# Substitutions in a nanobody against a SnoaL-like domain-containing protein

Target, a SnoaL-like domain-containing protein: MGTILKENAVSFLQLVASGNVREAYQRYAGPNFRHHNPFFRGDAHSLMLAMEENAAKNPHKILEVKRAIEEGNIVAVHSHVKQNQEDLGGAVVHIFRFHNDQIVELWDVGQPIPADSPNENGMF

Starting nanobody, numbered sequentially along its chain: QLQLVESGGGLVQAGGSMRLSCAASGSISDDLMGWHRQAPGKQRELVAAIIGSIINYDDSVKGRFTISRDNTKNTVYLQMNSLKVEDTAVYYCARAGDFFGAVMYWGQGTQVTVSS

Computed backbone of the complex, before any changes:
């Protein structure tokens, strides 16, 4: 395996997906962690509360990590995410910036998986 | 594939009220849902978002607009009160399909026009 940063990024996502949101933040979130999700204030606390409430309401989330790429203090994690087993879900990239092995910045970008696509190779 | 259909738009006098609805073709079950708007010549901007009991509003609408959700009808609402001419825009329903809001589903939009 590469470095601890890839492992930390994947572990953070897995903990959030399994509903262990406070643990994910306690283990990996840095003191000035900011994010770029357009639905919430950019501070870690606001996002943590939203994720924690979502986890309580949607206990069957599936996160399947397809690959992770690390360059310096940046990690990109490519995943298939689903709200439950029946969901087609989306293809998501989470980009983490680390400082002292802690997350200090987070971006995300995603694309829904279509029920019908002419591309025989799928999304992954 | 989840589809979102907005309704309830139209013409309203300044100071009036209007309620928008967003019907989803499938379960929205406490997903992150939101309303965005796009005024003529401007970029689309967030108006309100809801996930579970957590609600965020743009400052320009706080106190005047209320977002709510009925999971039994798979519908999200935007109650707009004390409407101003600057609220004139096409209003779009949005659904984020993941815990981070990275996957976005959009409706076709509904026009709201506020006349003075």
């Amino acid at each position: 395996m590469g470095t601890i940063l890839k492992e930390n990024a994947v572990s953070f996502l897995q903990l959030v997906a399994s509903g262990n949101v406070r643990e994910a933040y306690q283990r990996y979130a840095g003191p000035n962690f900011r994010h770029h999700n357009p639905f919430f204030r950019g501070d870690a606390h606001s996002l943590m509360l939203a994720m924690e409430e979502n986890a309580a309401k949607n206990p069957h989330k599936i996160l399947e990590v397809k690959r992770a790429i690390e360059e310096g203090n940046i990690v990109a994690v490519h995943s298939h995410v689903k709200q439950n087993q029946e969901d087609l879900g989306g293809a998501v990239v989470h980009i983490f910036r680390f400082h002292n092995d802690q997350i200090v910045e987070l971006w995300d970008v995603g694309q829904p998986i279509p029920a019908d696509s002419p591309n025989e190779n799928g999304m992954f | 594939q989840l589809q979102l259909v907005e309704s309830g738009g139209g013409l309203v006098q300044a100071g009036g009220s209007m309620r928008l609805s967003c019907a989803a073709s499938g379960s929205i079950s406490d997903d992150l849902m939101g309303w965005h708007r796009q005024a003529p010549g401007k970029q689309r901007e967030l108006v309100a978002a809801i996930i579970g009991s957590i609600i965020n509003y743009d400052d320009s609408v706080k106190g005047r607009f209320t977002i709510s959700r009925d999971n039994t009808k798979n519908t999200v609402y935007l109650q707009m009160n004390s409407l101003k001419v600057e609220d004139t825009a096409v209003y779009y329903c949005a659904r984020a399909g993941d815990f981070f809001g990275a996957v976005m589903y959009w409706g076709q939009g509904t026009q709201v026009t506020v006349s003075s």

All structures and binding effects described here were computed, and none was measured experimentally.

## 1. G97I and F99D

The CDR3 substitutions G97I and F99D together improved the modelled interface. G97 had only grazed the target, whereas I97 lay against target G89 and P112 and hydrogen-bonded through its backbone to Q83. D99 exchanged the phenylalanine's packing against target A17, K61 and V81 for a salt bridge with K61. Either substitution could have driven the gain, and both entered the baseline.

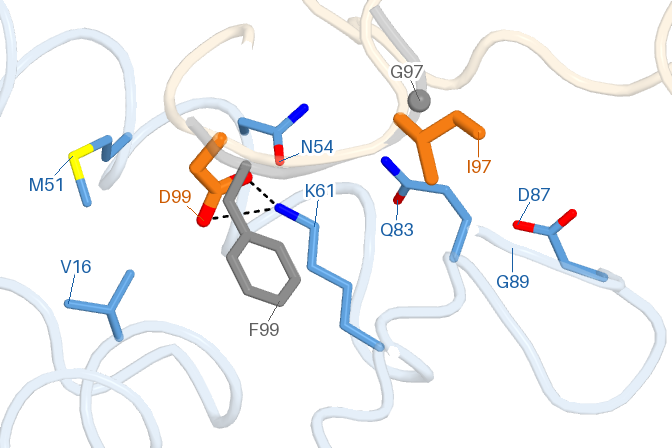
G97I and F99D near target K61, Q83 and G89, with old side chains gray, new ones orange and target residues blue. Dashes in these pictures mark polar contacts in a single prediction; the text counts only contacts that most of the models share.

## 2. N56L

N56L in CDR2 left predicted binding about the same. The asparagine had touched target F40 and hydrogen-bonded to the backbone of F39, while leucine merely brushed target S46. Those contacts were apparently dispensable, though the baseline kept N56.

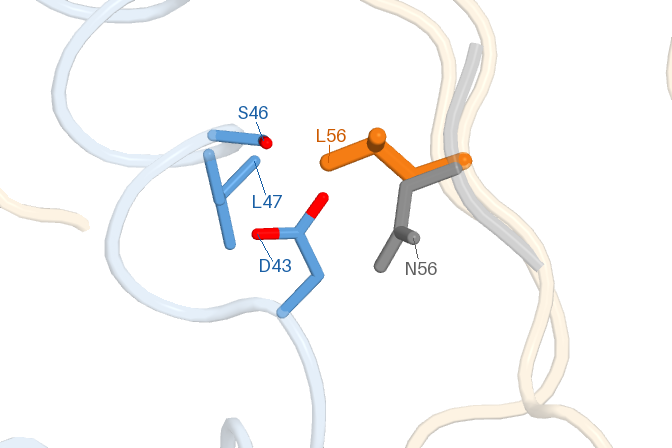
N56L near target D43, S46 and L47, with the old binder laid onto the new pose.

## 3. M104A

The CDR3 variant M104A came out ahead in the prediction and became the baseline. Alanine gave up the methionine's contact with target F39 and scarcely reached P112. However, binder A94 now met target F39, binder D98 hydrogen-bonded to target H94, and binder D59 formed a salt bridge with target R41. Removing bulk may have let the loop settle more favorably.

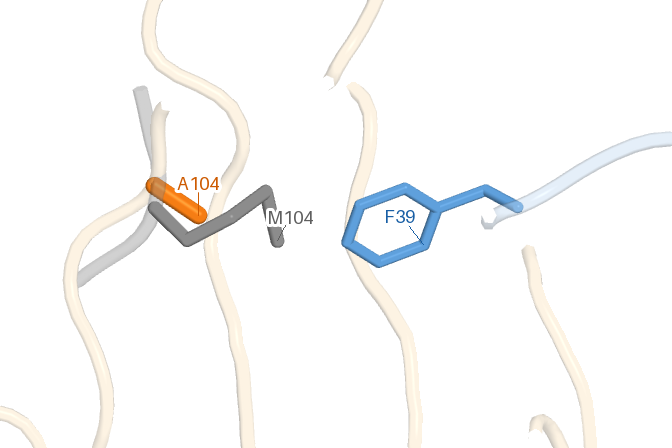
M104A beside target F39.

## 4. D31Y

D31Y in CDR1 was predicted to improve binding and was carried forward. Aspartate had only skimmed target N58 and Q83. Tyrosine rested against target Q83 and D87 and hydrogen-bonded to D87, while neighboring binder D30 gained a hydrogen bond to target N84. A longer, neutral hydrogen-bond donor probably suited this acid-bearing loop, outweighing lost backbone bonds from binder S53 and I97.

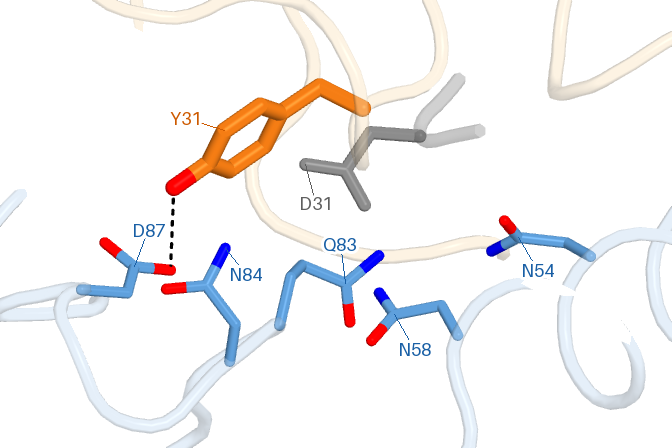
D31Y with target Q83, N84 and D87.

## 5. G101E

With G101E in CDR3, the modelled interface deteriorated sharply. Glycine had sat lightly against target N37, P38, F39 and D108. Glutamate pressed against target N37 and F40, and the CDR1 hydrogen bonds to target N84 and D87 disappeared. There was probably little room for a side chain here, especially an acidic one near target D108.

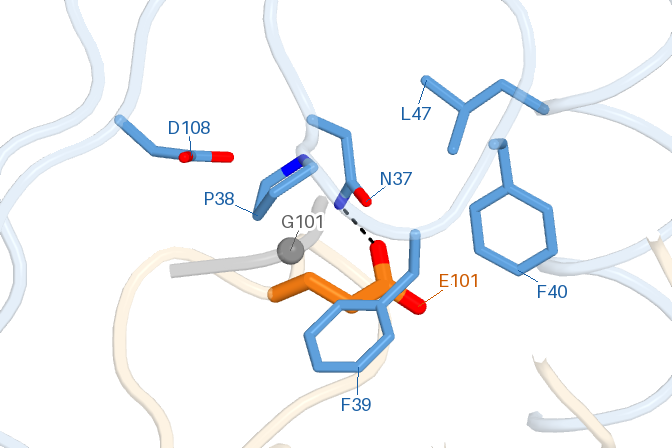
G101E among target N37, F39, F40 and D108.

## 6. I51N

The CDR2 variant I51N was predicted to bind far worse. Isoleucine had leaned on target N54, but asparagine made only glancing contact with A50 and E53 on the same helix. CDR1 also lost hydrogen bonds to target N84 and D87. Nonpolar packing at position 51 may have helped seat the binder.

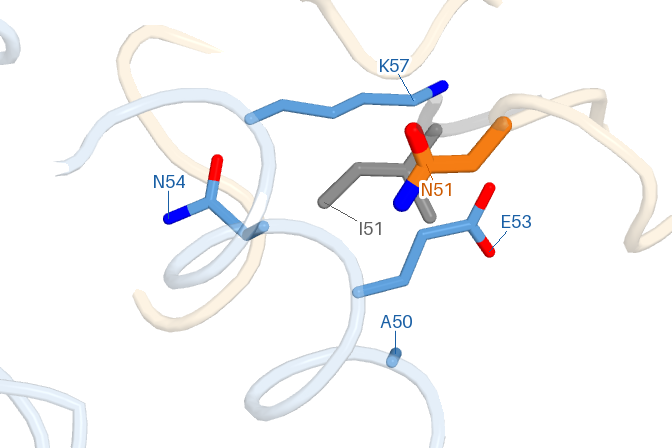
I51N facing target A50, E53 and N54.

## 7. I51L

I51L, at the same position, came out ahead in the prediction and joined the baseline. Leucine kept the contact with target N54 and extended it to A50 and M51, suggesting that its branching fitted the helix better while preserving hydrophobicity. Binder R95 gained a salt bridge with target D87, although binder D99 lost its bridge to target K61.

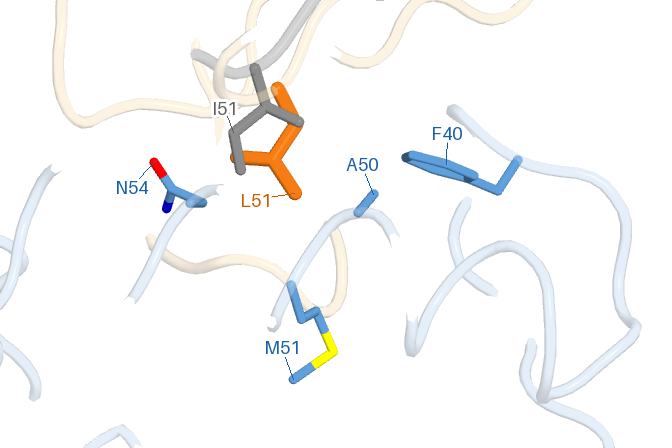
I51L facing target A50, M51 and N54.

## 8. S53V and I54W

Combining S53V and I54W in CDR2 was predicted to impair binding severely. Serine had hydrogen-bonded to target E53 through both side chain and backbone, and valine kept neither bond. Tryptophan added target F40 and L49 to the isoleucine's contacts with A50 and E53. Lost polar bonds, excess bulk or both could have been responsible, since the substitutions came together.

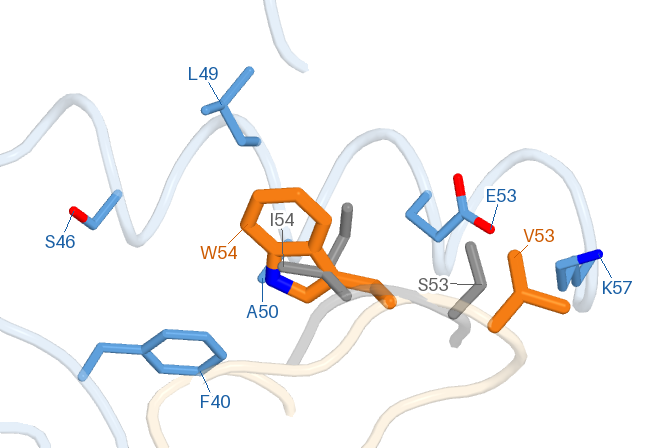
S53V and I54W with target F40, L49, A50 and E53.

## 9. D98H

D98H in CDR3 came out behind in the prediction. Aspartate had hydrogen-bonded to target H94 despite lying near the like-charged target D108. Histidine removed that repulsion and contacted target V81 and H94, but the hydrogen bond went, as did the bridge from binder R95 to target D87. Those polar interactions seemed worth more than the charge relief.

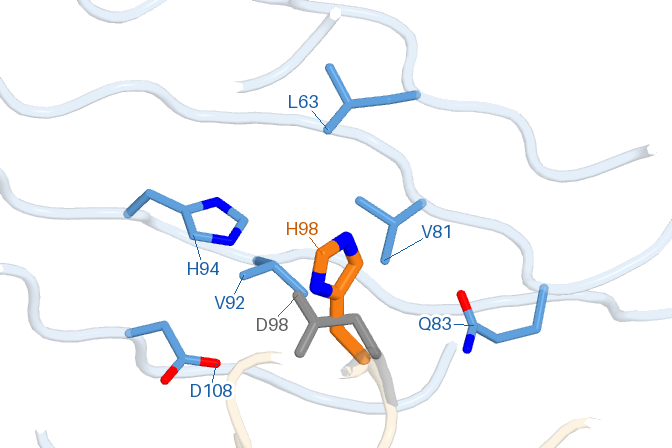
D98H near target V81, H94 and D108.

## 10. A49Y

The modelled interface deteriorated greatly with A49Y in CDR2. Alanine had touched target F39, and tyrosine reached F40 as well, yet binder D30 lost its hold on target N84. The ring may have overfilled a snug site and shifted the binder.

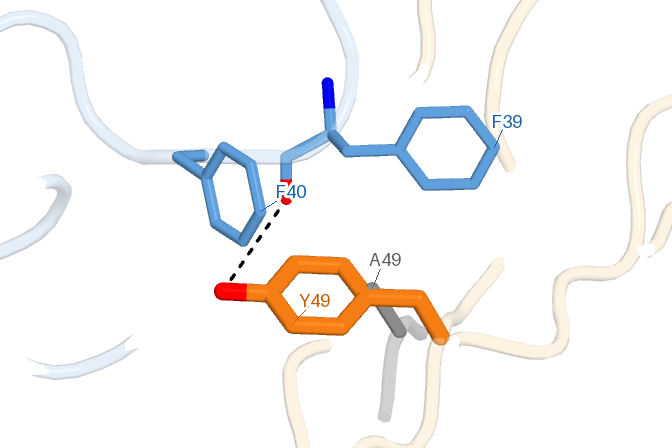
A49Y beside target F39 and F40.

## 11. F100M

F100M in CDR3 was predicted to bind much worse than the baseline. Phenylalanine had occupied a largely hydrophobic pocket formed by target F12, V16, L47, M51, H94, L106 and D108. Methionine preserved the backbone hydrogen bond to target N37, but its packing shrank to M51 and H94. A slim, flexible chain apparently could not fill the space as the ring had.

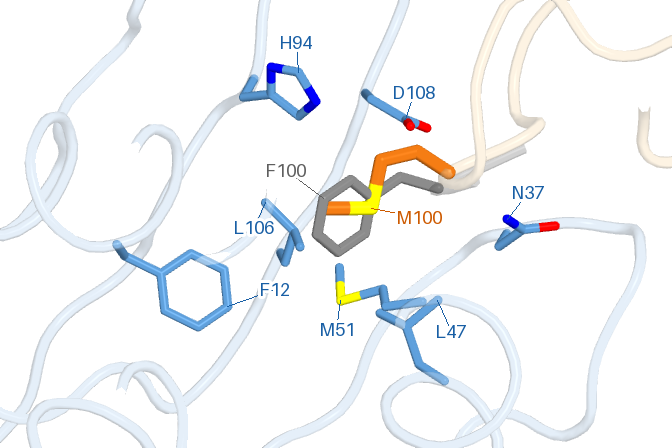
F100M among target F12, L47, M51, H94 and L106.

## 12. A96G

The CDR3 variant A96G came out far behind in the prediction. The alanine methyl had rested on target F39, whereas glycine made no consistent target contact, and binder R95 lost its salt bridge with target D87. Added backbone flexibility may have compounded the loss of packing.

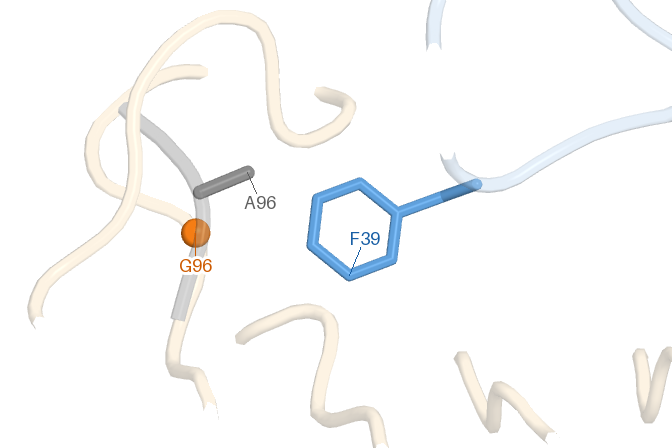
A96G beside target F39.

## 13. F100Y

F100Y in CDR3 was predicted to impair binding heavily. Tyrosine retained the backbone bond to target N37 and gained a hydrogen bond to H94, but lost the phenylalanine's contacts with target F12, V16 and L106. Methionine had lost these too, suggesting that the pocket's nonpolar lining favored a full ring without a hydroxyl.

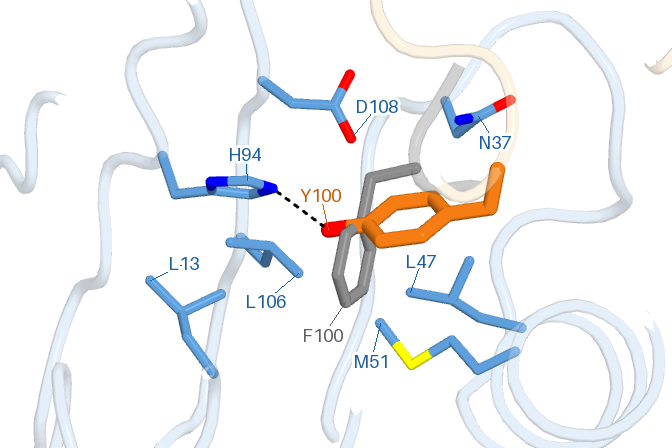
F100Y among target N37, L47, H94 and L106.

## 14. A102K

A102K in CDR3 made the modelled interface deteriorate markedly. Lysine kept the backbone hydrogen bond to target D108 but lost the alanine's close fit against D108 and V109, and no salt bridge with D108 appeared. The long side chain probably could not lie against this strand, despite its complementary charge.

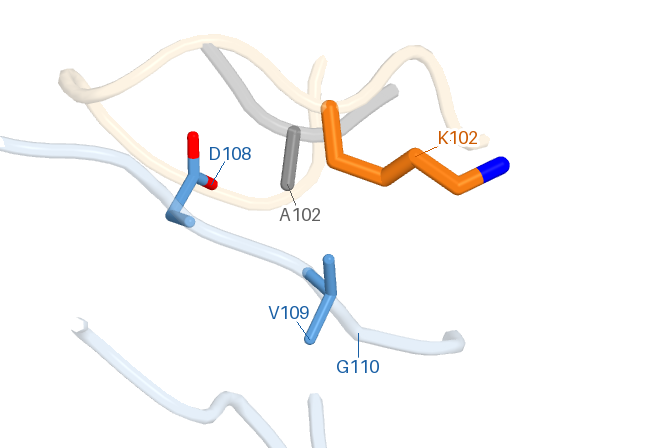
A102K along target D108, V109 and G110.

## 15. Y105F

Y105F in CDR3 came out roughly level in the prediction and was not adopted. Both rings lay against target P112, so the hydroxyl appeared to contribute little.

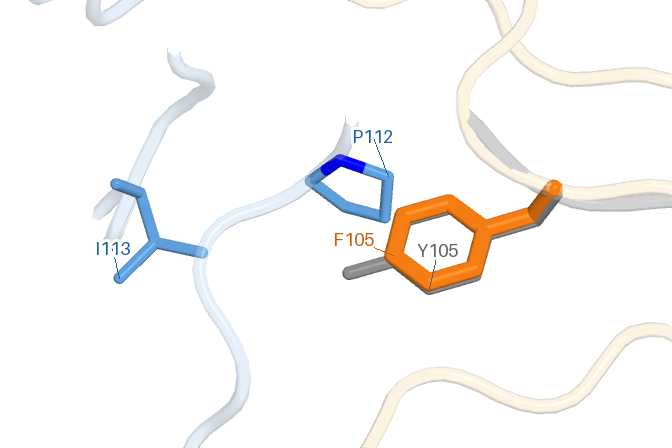
Y105F near target P112 and I113.

## 16. I54Y

With I54Y in CDR2, the nanobody was predicted to bind far worse. Tyrosine kept the isoleucine's contact with target A50 but traded E53 for F40, and CDR1 lost contacts with target N84 and D87. A large aromatic may have displaced the binder, which would also fit the earlier variant containing I54W.

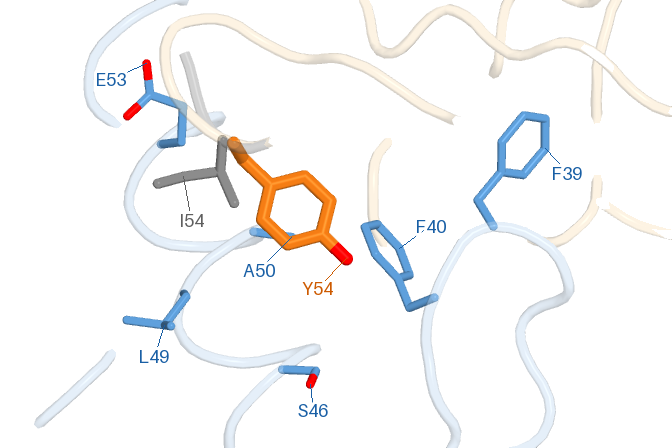
I54Y with target F40, A50 and E53.

## What the predictions favored

The best design was the baseline from variant 7, carrying D31Y, I51L, G97I, F99D and M104A. It was predicted to bind far better than the starting nanobody, although confidence in its modelled interface was only moderate.

Final sequence: QLQLVESGGGLVQAGGSMRLSCAASGSISDYLMGWHRQAPGKQRELVAAILGSIINYDDSVKGRFTISRDNTKNTVYLQMNSLKVEDTAVYYCARAIDDFGAVAYWGQGTQVTVSS

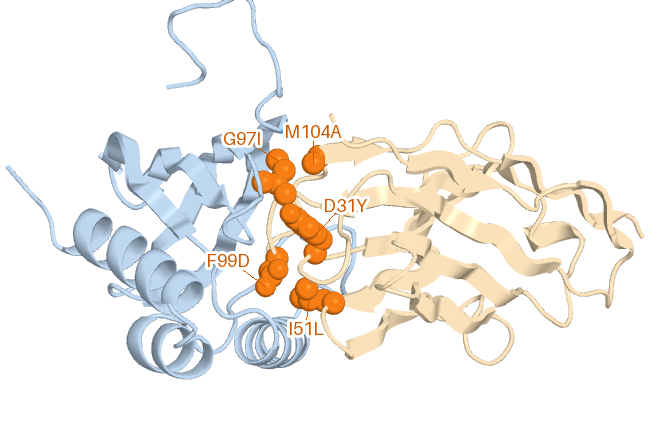
The whole final complex, with the target pale blue, the binder pale orange and side chains that differ from the start as orange spheres.

The predictions favored a CDR3 anchored by phenylalanine at position 100 in the target's hydrophobic pocket. Beside it, small G101 and A102 allowed backbone bonding to target D108, and binder D98 bonded to target H94. Binder I97 and D99 were favored as a pair, with D99 ultimately hydrogen-bonding to target N54 and Q83 instead of bridging to K61.

Around target F39, alanine did better than tyrosine at binder position 49, glycine at 96 or methionine at 104. The target helix spanning A50 to N54 was best matched by aliphatic L51 and I54 in the binder, alongside hydrogen-bonding S53. The target loop containing N84 and D87 suited polar partners, namely binder D30, Y31 and R95.

Binder positions 56 and 105 tolerated the substitutions tried. The changes to avoid, by these predictions, were large aromatics at 49 or 54, asparagine at 51, glycine at 96, histidine at 98, long charged side chains at 101 or 102, and even conservative replacements of F100.